Interviewer: A phenylalanine sits in a loop at one end of a mostly helical binding site. It belongs to our target, a bacterial four helix bundle protein: MNDYQKKLCDKMDVYVHGVYKVTKIFPKEETFGVTSQFRRSSLSVVLNYIEGYARGRLKSRLHFLEISFASLQESKYLLKFSFEEKYLLEDNYQKLKSYSEEISAMLWKEIENISNHLKNFSN

The starting design is a 70-residue minibinder: SEEDEAMARYIRWFIRQLKRDRRRAKRVLKELEDEDGDGGERAEPKRLLRYIIKELNEIIAQYEEALAAL

The two are predicted to dock like this:
């Protein structure tokens, strides 16, 4: 794993831990709603990224990275929704939002690089 | 009641999704452990997977308790 990928994993780690921390105080009515969906989508970011990293074939890796990216977009929506419903405070929201935006940019760059490589060699 | 049964079906479905995620995490963790040997070059992904498995165990237990209370 190169330095770029290690930094991305570190940011994903902070993001997932942050999601679990803030959702501990969500209303009980959300236990099977927003809380569960937010936690699951954030875990899916990491699981699919690491599985993509573990794959030897670029097409398989690209597939898992795209799922990771889609899961991140879902978690970003649930983060914004949770803040709008006043489930978490502004400081926690801005911190998680910042990590999610950095992760999104870094994931997209890795997806774009693999996709371009596959186009050049998939003739 | 019909409401309790509908809720029970939803909770069972969600537990199945969490257990599936846990199996995936355990499988990927084992693959990385088998490939790394003593080097520890993938220590960070393995640490994250162990954390995820721990959190999934806790959440699954919480939902199993909720299901039993219905």
């Amino acid at each position: 794993m190169n330095d770029y990928q290690k930094k991305l994993c570190d940011k994903m780690d902070v993001y997932v831990h942050g999601v679990y921390k803030v959702t501990k105080i969500f209303p009980k009515e959300e236990t099977f709603g927003v809380t569960s969906q937010f936690r699951r989508s954030s875990l899916s970011v990491v699981l699919n990224y690491i599985e993509g990293y573990a794959r030897g074939r670029l097409k398989s890796r690209l597939h898992f990275l795209e799922i990771s990216f889609a899961s991140l977009q879902e978690s970003k929506y649930l983060l914004k929704f949770s803040f709008e419903e006043k489930y978490l405070l502004e400081d926690n929201y801005q911190k998680l939002k910042s990590y999610s935006e950095e992760i999104s940019a870094m994931l997209w760059k890795e997806i774009e690089n693999i996709s371009n490589h596959l186009k050049n060699f998939s003739n | 009641s019909e409401e309790d049964e509908a809720m029970a079906r939803y909770i069972r479905w969600f537990i199945r999704q969490l257990k599936r995620d846990r199996r995936r995490a355990k499988r990927v963790l084992k693959e990385l452990e088998d490939e790394d040997g003593d080097g520890g070059e993938r220590a960070e992904p393995k640490r994250l997977l162990r954390y995820i498995i721990k959190e999934l165990n806790e959440i699954i237990a919480q939902y199993e308790e909720a299901l039993a209370a219905l």

How should we read its variants?

Designer: All structures and binding effects here are computed, not measured. Each candidate is made from the best design so far, the reference, and compared with it.

Interviewer: What does Tyr51 to Thr do in the binder's second helix?

Designer: It is predicted to be tolerated. Tyrosine rests against target His17, while threonine only grazes it, and binder Glu55 gains a hydrogen bond to that histidine. The reference stays.

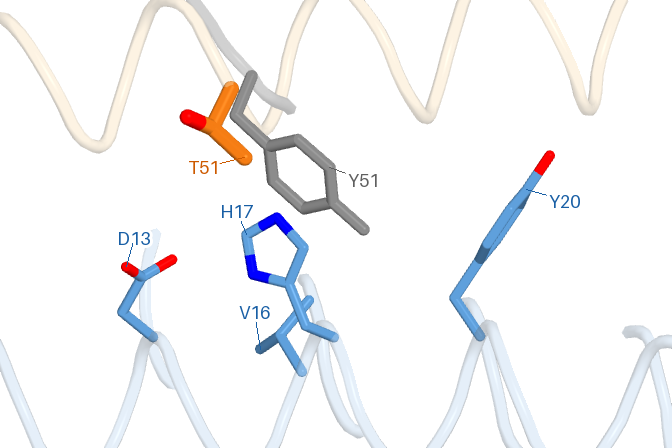
Tyr51 to Thr, with the old side chain gray, the new one orange, and target Asp13, Val16, His17 and Tyr20 blue. These views use one predicted model apiece and draw its polar contacts as dashes; a bond that most other predictions lack is treated as absent in the text.

Interviewer: And Tyr51 to Asp?

Designer: It comes out about level in the prediction and is not kept. The ring contact with target His17 goes and a negative charge lands near target Asp13, apparently at little cost.

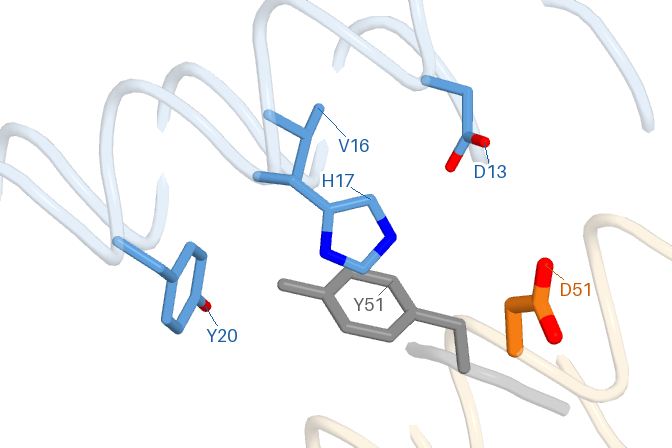
Tyr51 to Asp, beside target Asp13 and His17.

Interviewer: What about Phe14 to Tyr in the first helix?

Designer: The modelled interaction hardly changes. Either ring lies against target Ser36 and Arg40. Tyrosine adds a hydrogen bond to the backbone of that serine without evident benefit, so phenylalanine stays.

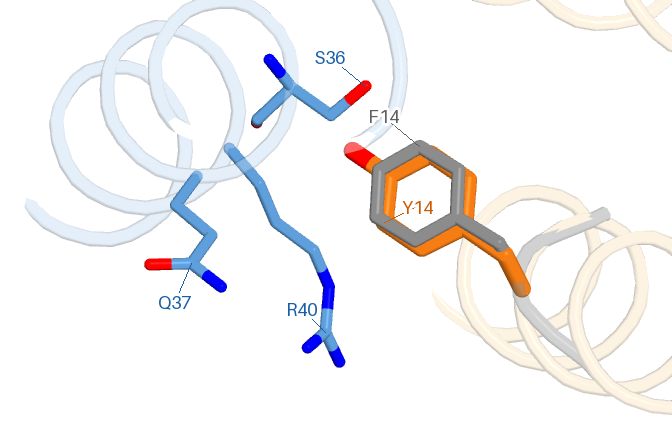
Phe14 to Tyr, with target Ser36, Gln37 and Arg40.

Interviewer: How does Tyr51 to Asn fare?

Designer: By the model, it is about as likely to bind as the reference, which stands. Asparagine only brushes target Asp13 and His17, again suggesting that the tyrosine's contact is dispensable.

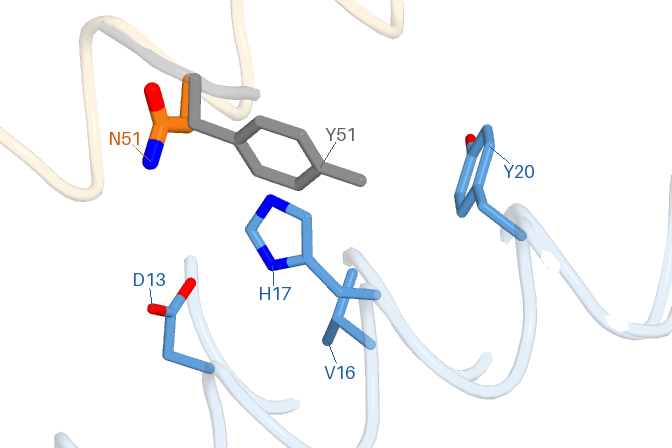
Tyr51 to Asn, near target Asp13 and His17.

Interviewer: What happens with Arg24 to Gln in the first helix?

Designer: The modelled interaction gets much stronger, and this candidate becomes the reference. Arginine makes a hydrogen bond to target Asn48 and a salt bridge to target Glu51. Glutamine hydrogen-bonds to both and also settles against target Leu47. Its shorter side chain can both donate and accept hydrogen bonds, which probably suits this spot better than a long, charged one. Elsewhere, binder Glu31 gains a salt bridge to target Arg55.

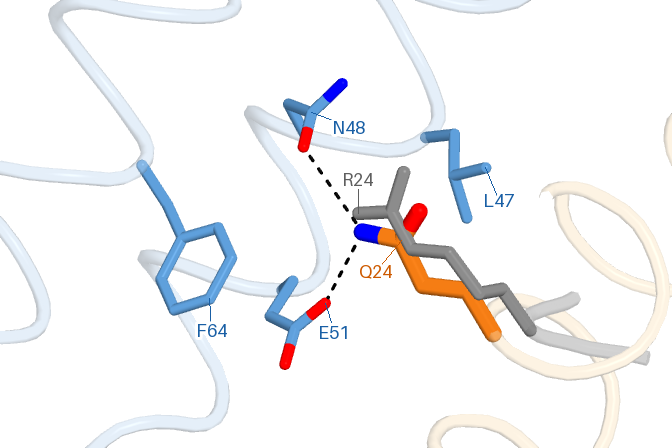
Arg24 to Gln, among target Leu47, Asn48, Glu51 and Phe64.

Interviewer: And Asp21 to Gln, a turn earlier?

Designer: That comes out far behind in the prediction and is dropped. Aspartate forms a salt bridge with target Arg40, whereas glutamine bonds to that arginine's backbone and touches target Leu47. Binder Gln17 also loses contact with the arginine. I infer that a neutral hydrogen bond is a poor substitute for this charge pair.

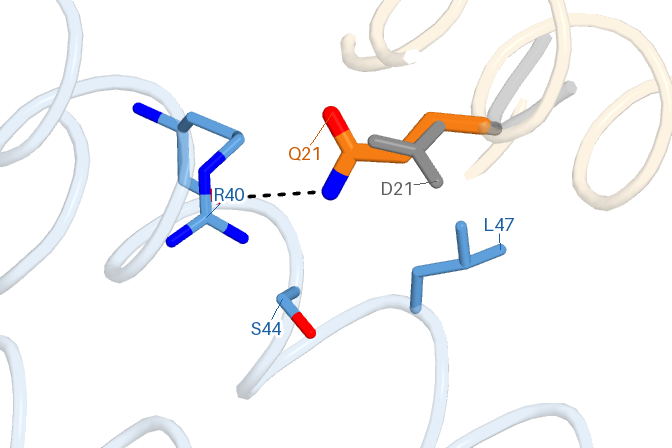
Asp21 to Gln, with target Arg40, Ser44 and Leu47.

Interviewer: What does Leu18 to Glu do on the same helix?

Designer: It is predicted to be very damaging, so leucine stays. Both side chains touch target Arg40, so that contact does not explain it. Farther off, the salt bridges to target Arg55 and Asp13 disappear. Possibly a charge in place of leucine disturbs how the binder's helices sit together.

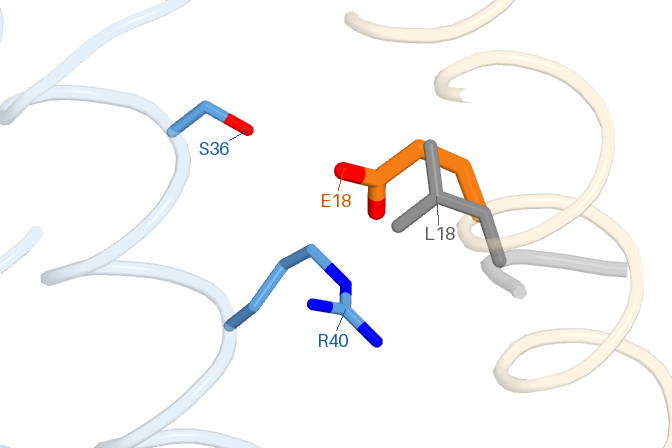
Leu18 to Glu, beside target Ser36 and Arg40.

Interviewer: In the binder's loop, what about Arg42 to His?

Designer: It comes out ahead in the prediction and is carried forward. In the reference, arginine only skims target Tyr53. Histidine lies against that tyrosine and hydrogen-bonds to it, so a compact polar ring seems a better partner than a flexible chain.

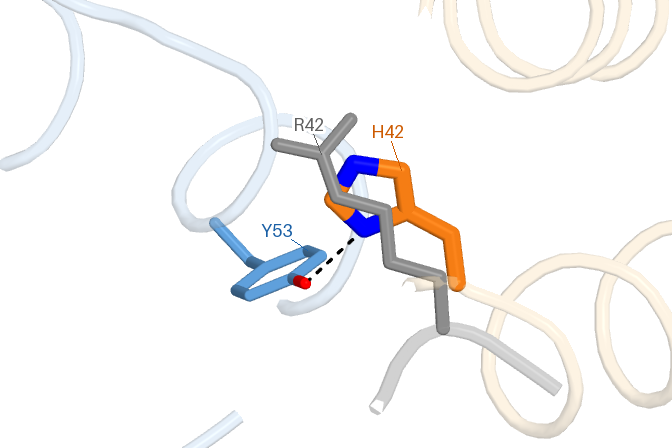
Arg42 to His, next to target Tyr53.

Interviewer: How about Arg47 to Asn in the second helix?

Designer: The modelled interaction gets weaker, and arginine is retained. It forms a salt bridge with target Asp13, while asparagine finds no lasting partner. The cause need not be the bridge itself: the mutation also removes positive charge near an acidic patch, and asparagine generally favors helices less.

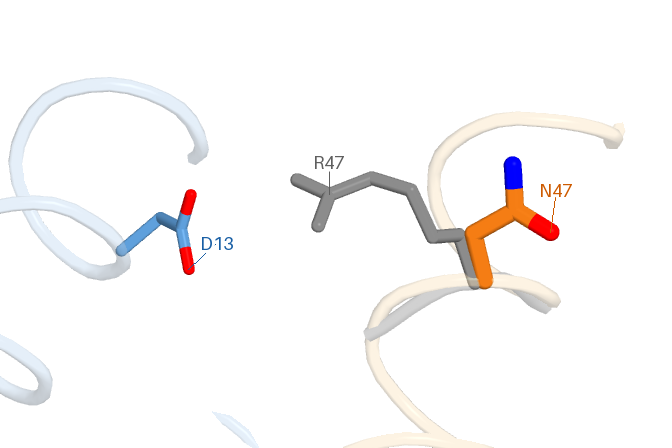
Arg47 to Asn, with target Asp13.

Interviewer: Farther along that helix, what does Ile59 to Met do?

Designer: It is predicted to be advantageous and joins the reference. Isoleucine makes only glancing contact with target Tyr20, Ser36, Arg39 and Leu43. Methionine does the same and just reaches target Arg40. Its flexible, unbranched chain may fit more easily, but the contacts do not really explain the gain.

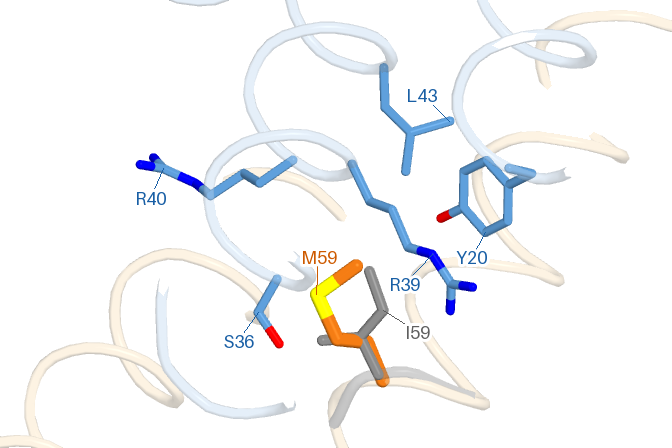
Ile59 to Met, among target Tyr20, Ser36, Arg39, Arg40 and Leu43.

Interviewer: And Val28 to Glu, back in the first helix?

Designer: By the model, this candidate is far less likely to bind, and it is set aside. Valine rests against target Glu51. Glutamate additionally reaches target Leu47 and Ile50, but brings its charge close to that of Glu51, and binder Gln24 loses its hydrogen bond to target Asn48. Repulsion and a charge against nonpolar surface plausibly outweigh the extra contact.

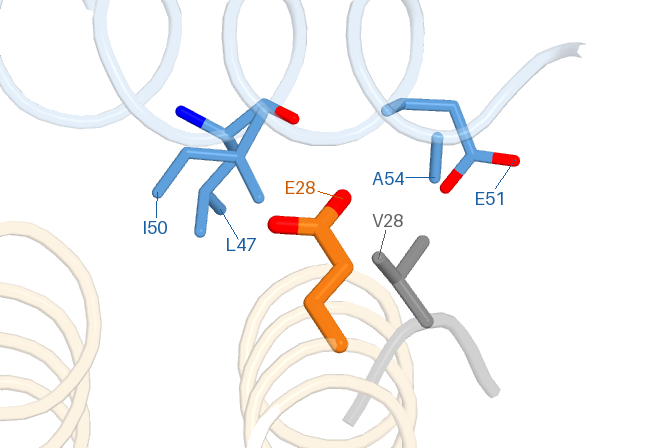
Val28 to Glu, with target Leu47, Ile50, Glu51 and Ala54.

Interviewer: What about Glu31 to Asp, a turn later?

Designer: The prediction puts it about level, leaving the reference as it is. The shorter side chain gives up the salt bridge to target Arg55, which suggests that this pair contributes little.

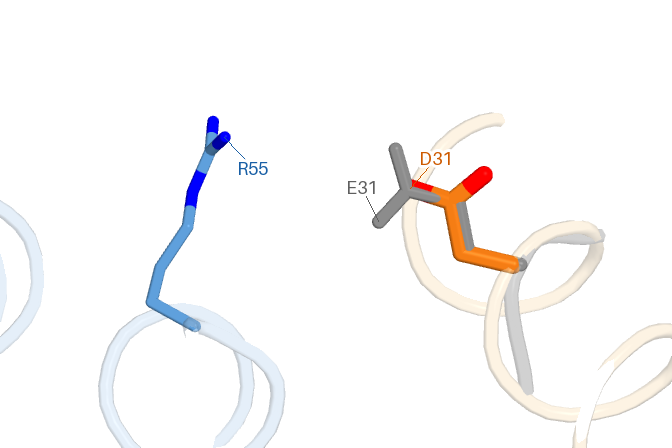
Glu31 to Asp, with target Arg55.

Interviewer: What follows from Leu49 to Trp in the second helix?

Designer: The modelled interaction gets much weaker, so leucine remains. It sits against target Ile50, whereas tryptophan meets target Leu43, Val46 and Leu47, and the whole binder shifts. Binder Gln24 loses its bond to target Asn48, and binder Val28 leaves target Glu51. The large ring probably does not fit the original arrangement.

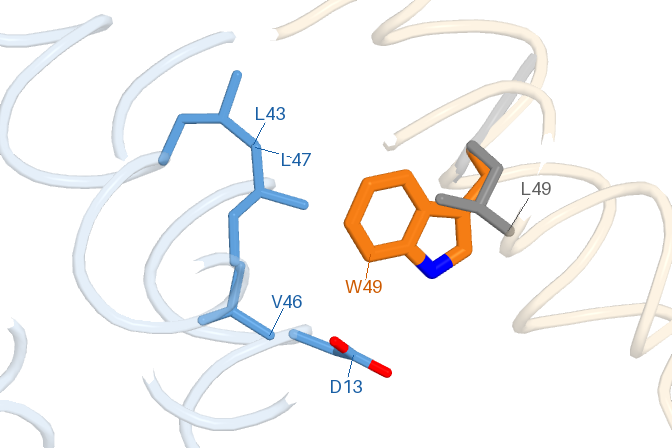
Leu49 to Trp, with the old binder laid onto the new pose, near target Leu43, Val46 and Leu47.

Interviewer: How does Ile11 to Met fare in the first helix?

Designer: It is more likely to bind, by the model, and becomes the reference. Isoleucine touches target Phe32, the loop phenylalanine, in the starting design but has no steady contact by this stage. Methionine reaches that ring, although binder Tyr10 loses its hydrogen bond to the same residue's backbone. Methionine often pairs well with aromatic rings, which may account for the gain.

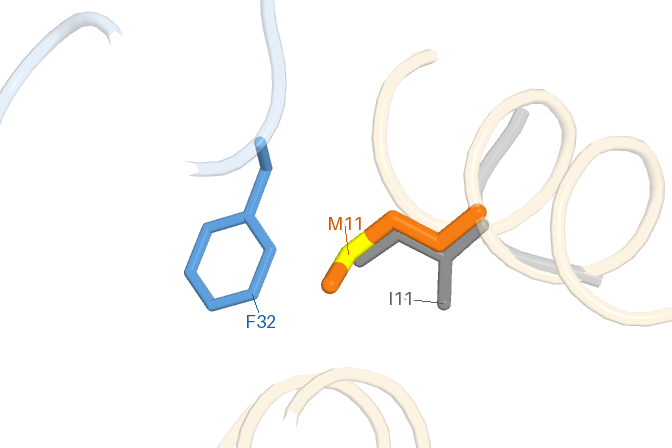
Ile11 to Met, beside target Phe32.

Interviewer: What about Arg47 to Lys?

Designer: It is predicted to be tolerated, and the reference is unchanged. Lysine loses the steady salt bridge to target Asp13 just as asparagine does, so that loss cannot by itself explain asparagine's result. What lysine preserves, a positive charge and a liking for helices, may matter more.

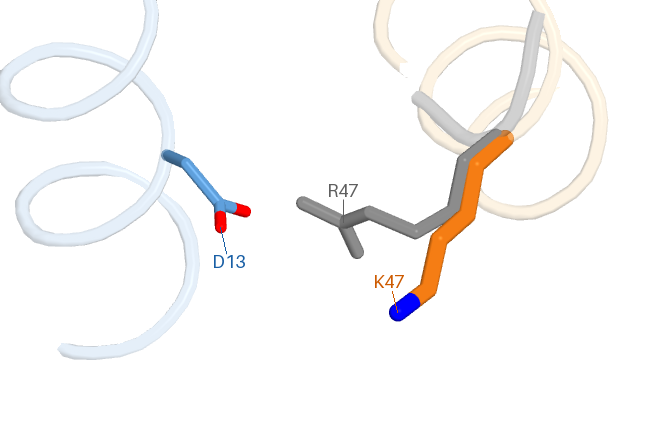
Arg47 to Lys, with target Asp13.

Interviewer: And Tyr10 to Asn in the first helix?

Designer: The modelled interaction stays much the same. In the reference, tyrosine hydrogen-bonds to target Gln37, while asparagine makes no consistent contact. That bond looks optional, but the mutation is not kept.

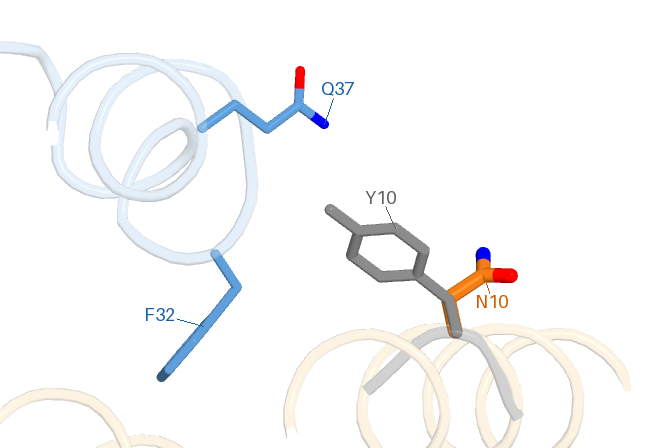
Tyr10 to Asn, with target Phe32 and Gln37.

Interviewer: What does Tyr51 to Ile do?

Designer: It comes out roughly even in the prediction, and tyrosine stays. The ring now lies against target Val16 and His17, and isoleucine holds on to neither. This position seems to accept nonpolar, polar and acidic side chains alike.

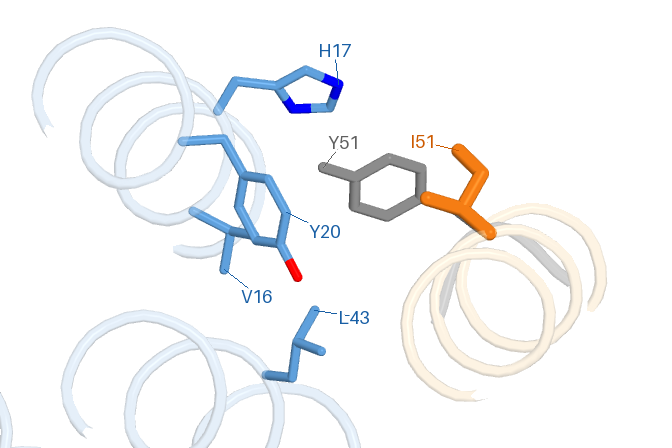
Tyr51 to Ile, with target Val16, His17, Tyr20 and Leu43.

Interviewer: How about Val28 to Ile?

Designer: That is predicted to be neutral and is not adopted. Isoleucine touches target Glu51 as valine does. There appears to be room for a little more bulk, which points to charge as the trouble with glutamate here.

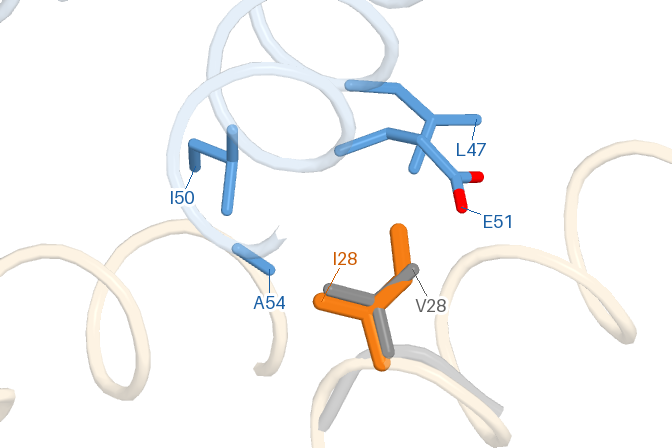
Val28 to Ile, near target Leu47, Ile50, Glu51 and Ala54.

Interviewer: Which design is best overall?

Designer: The one combining Ile11 to Met, Arg24 to Gln, Arg42 to His and Ile59 to Met. It comes out far ahead of the start in the prediction, with a confidently modelled interface. Its sequence is: SEEDEAMARYMRWFIRQLKRDRRQAKRVLKELEDEDGDGGEHAEPKRLLRYIIKELNEMIAQYEEALAAL

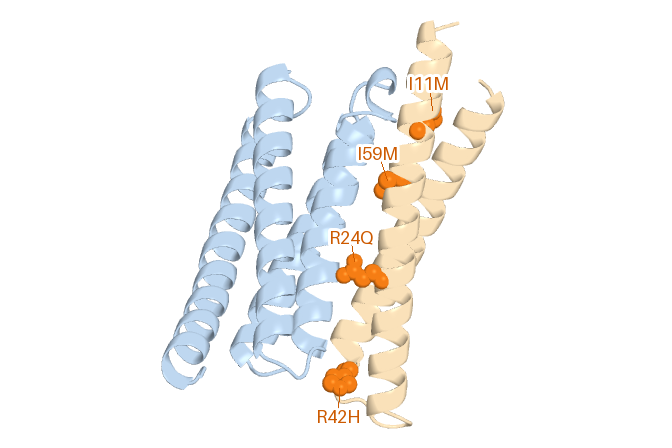
The whole final complex, with the target pale blue, the binder pale orange and the side chains that differ from the start as orange spheres.

Interviewer: So what does this target want from a binder?

Designer: On the binder's first helix, the predictions favor a neutral amide at position 24, bonding to target Asn48 and Glu51, and an acid at 21, paired with target Arg40. They also favor leucine at 18, a modest nonpolar side chain at 28, and methionine at 11 to reach target Phe32. In the loop, they prefer histidine at 42 against target Tyr53. On the second helix, they favor methionine at 59, arginine or lysine at 47, and leucine at 49 against target Ile50. Binder Leu48, Ile52 and Leu56 cover the adjoining nonpolar strip, though no candidate tests them.

Binder positions 10, 14, 31 and especially 51 tolerate the replacements tried. The changes to avoid, by the model, are glutamate at 18 or 28, losing the acid at 21, asparagine at 47, and a ring as bulky as tryptophan at 49.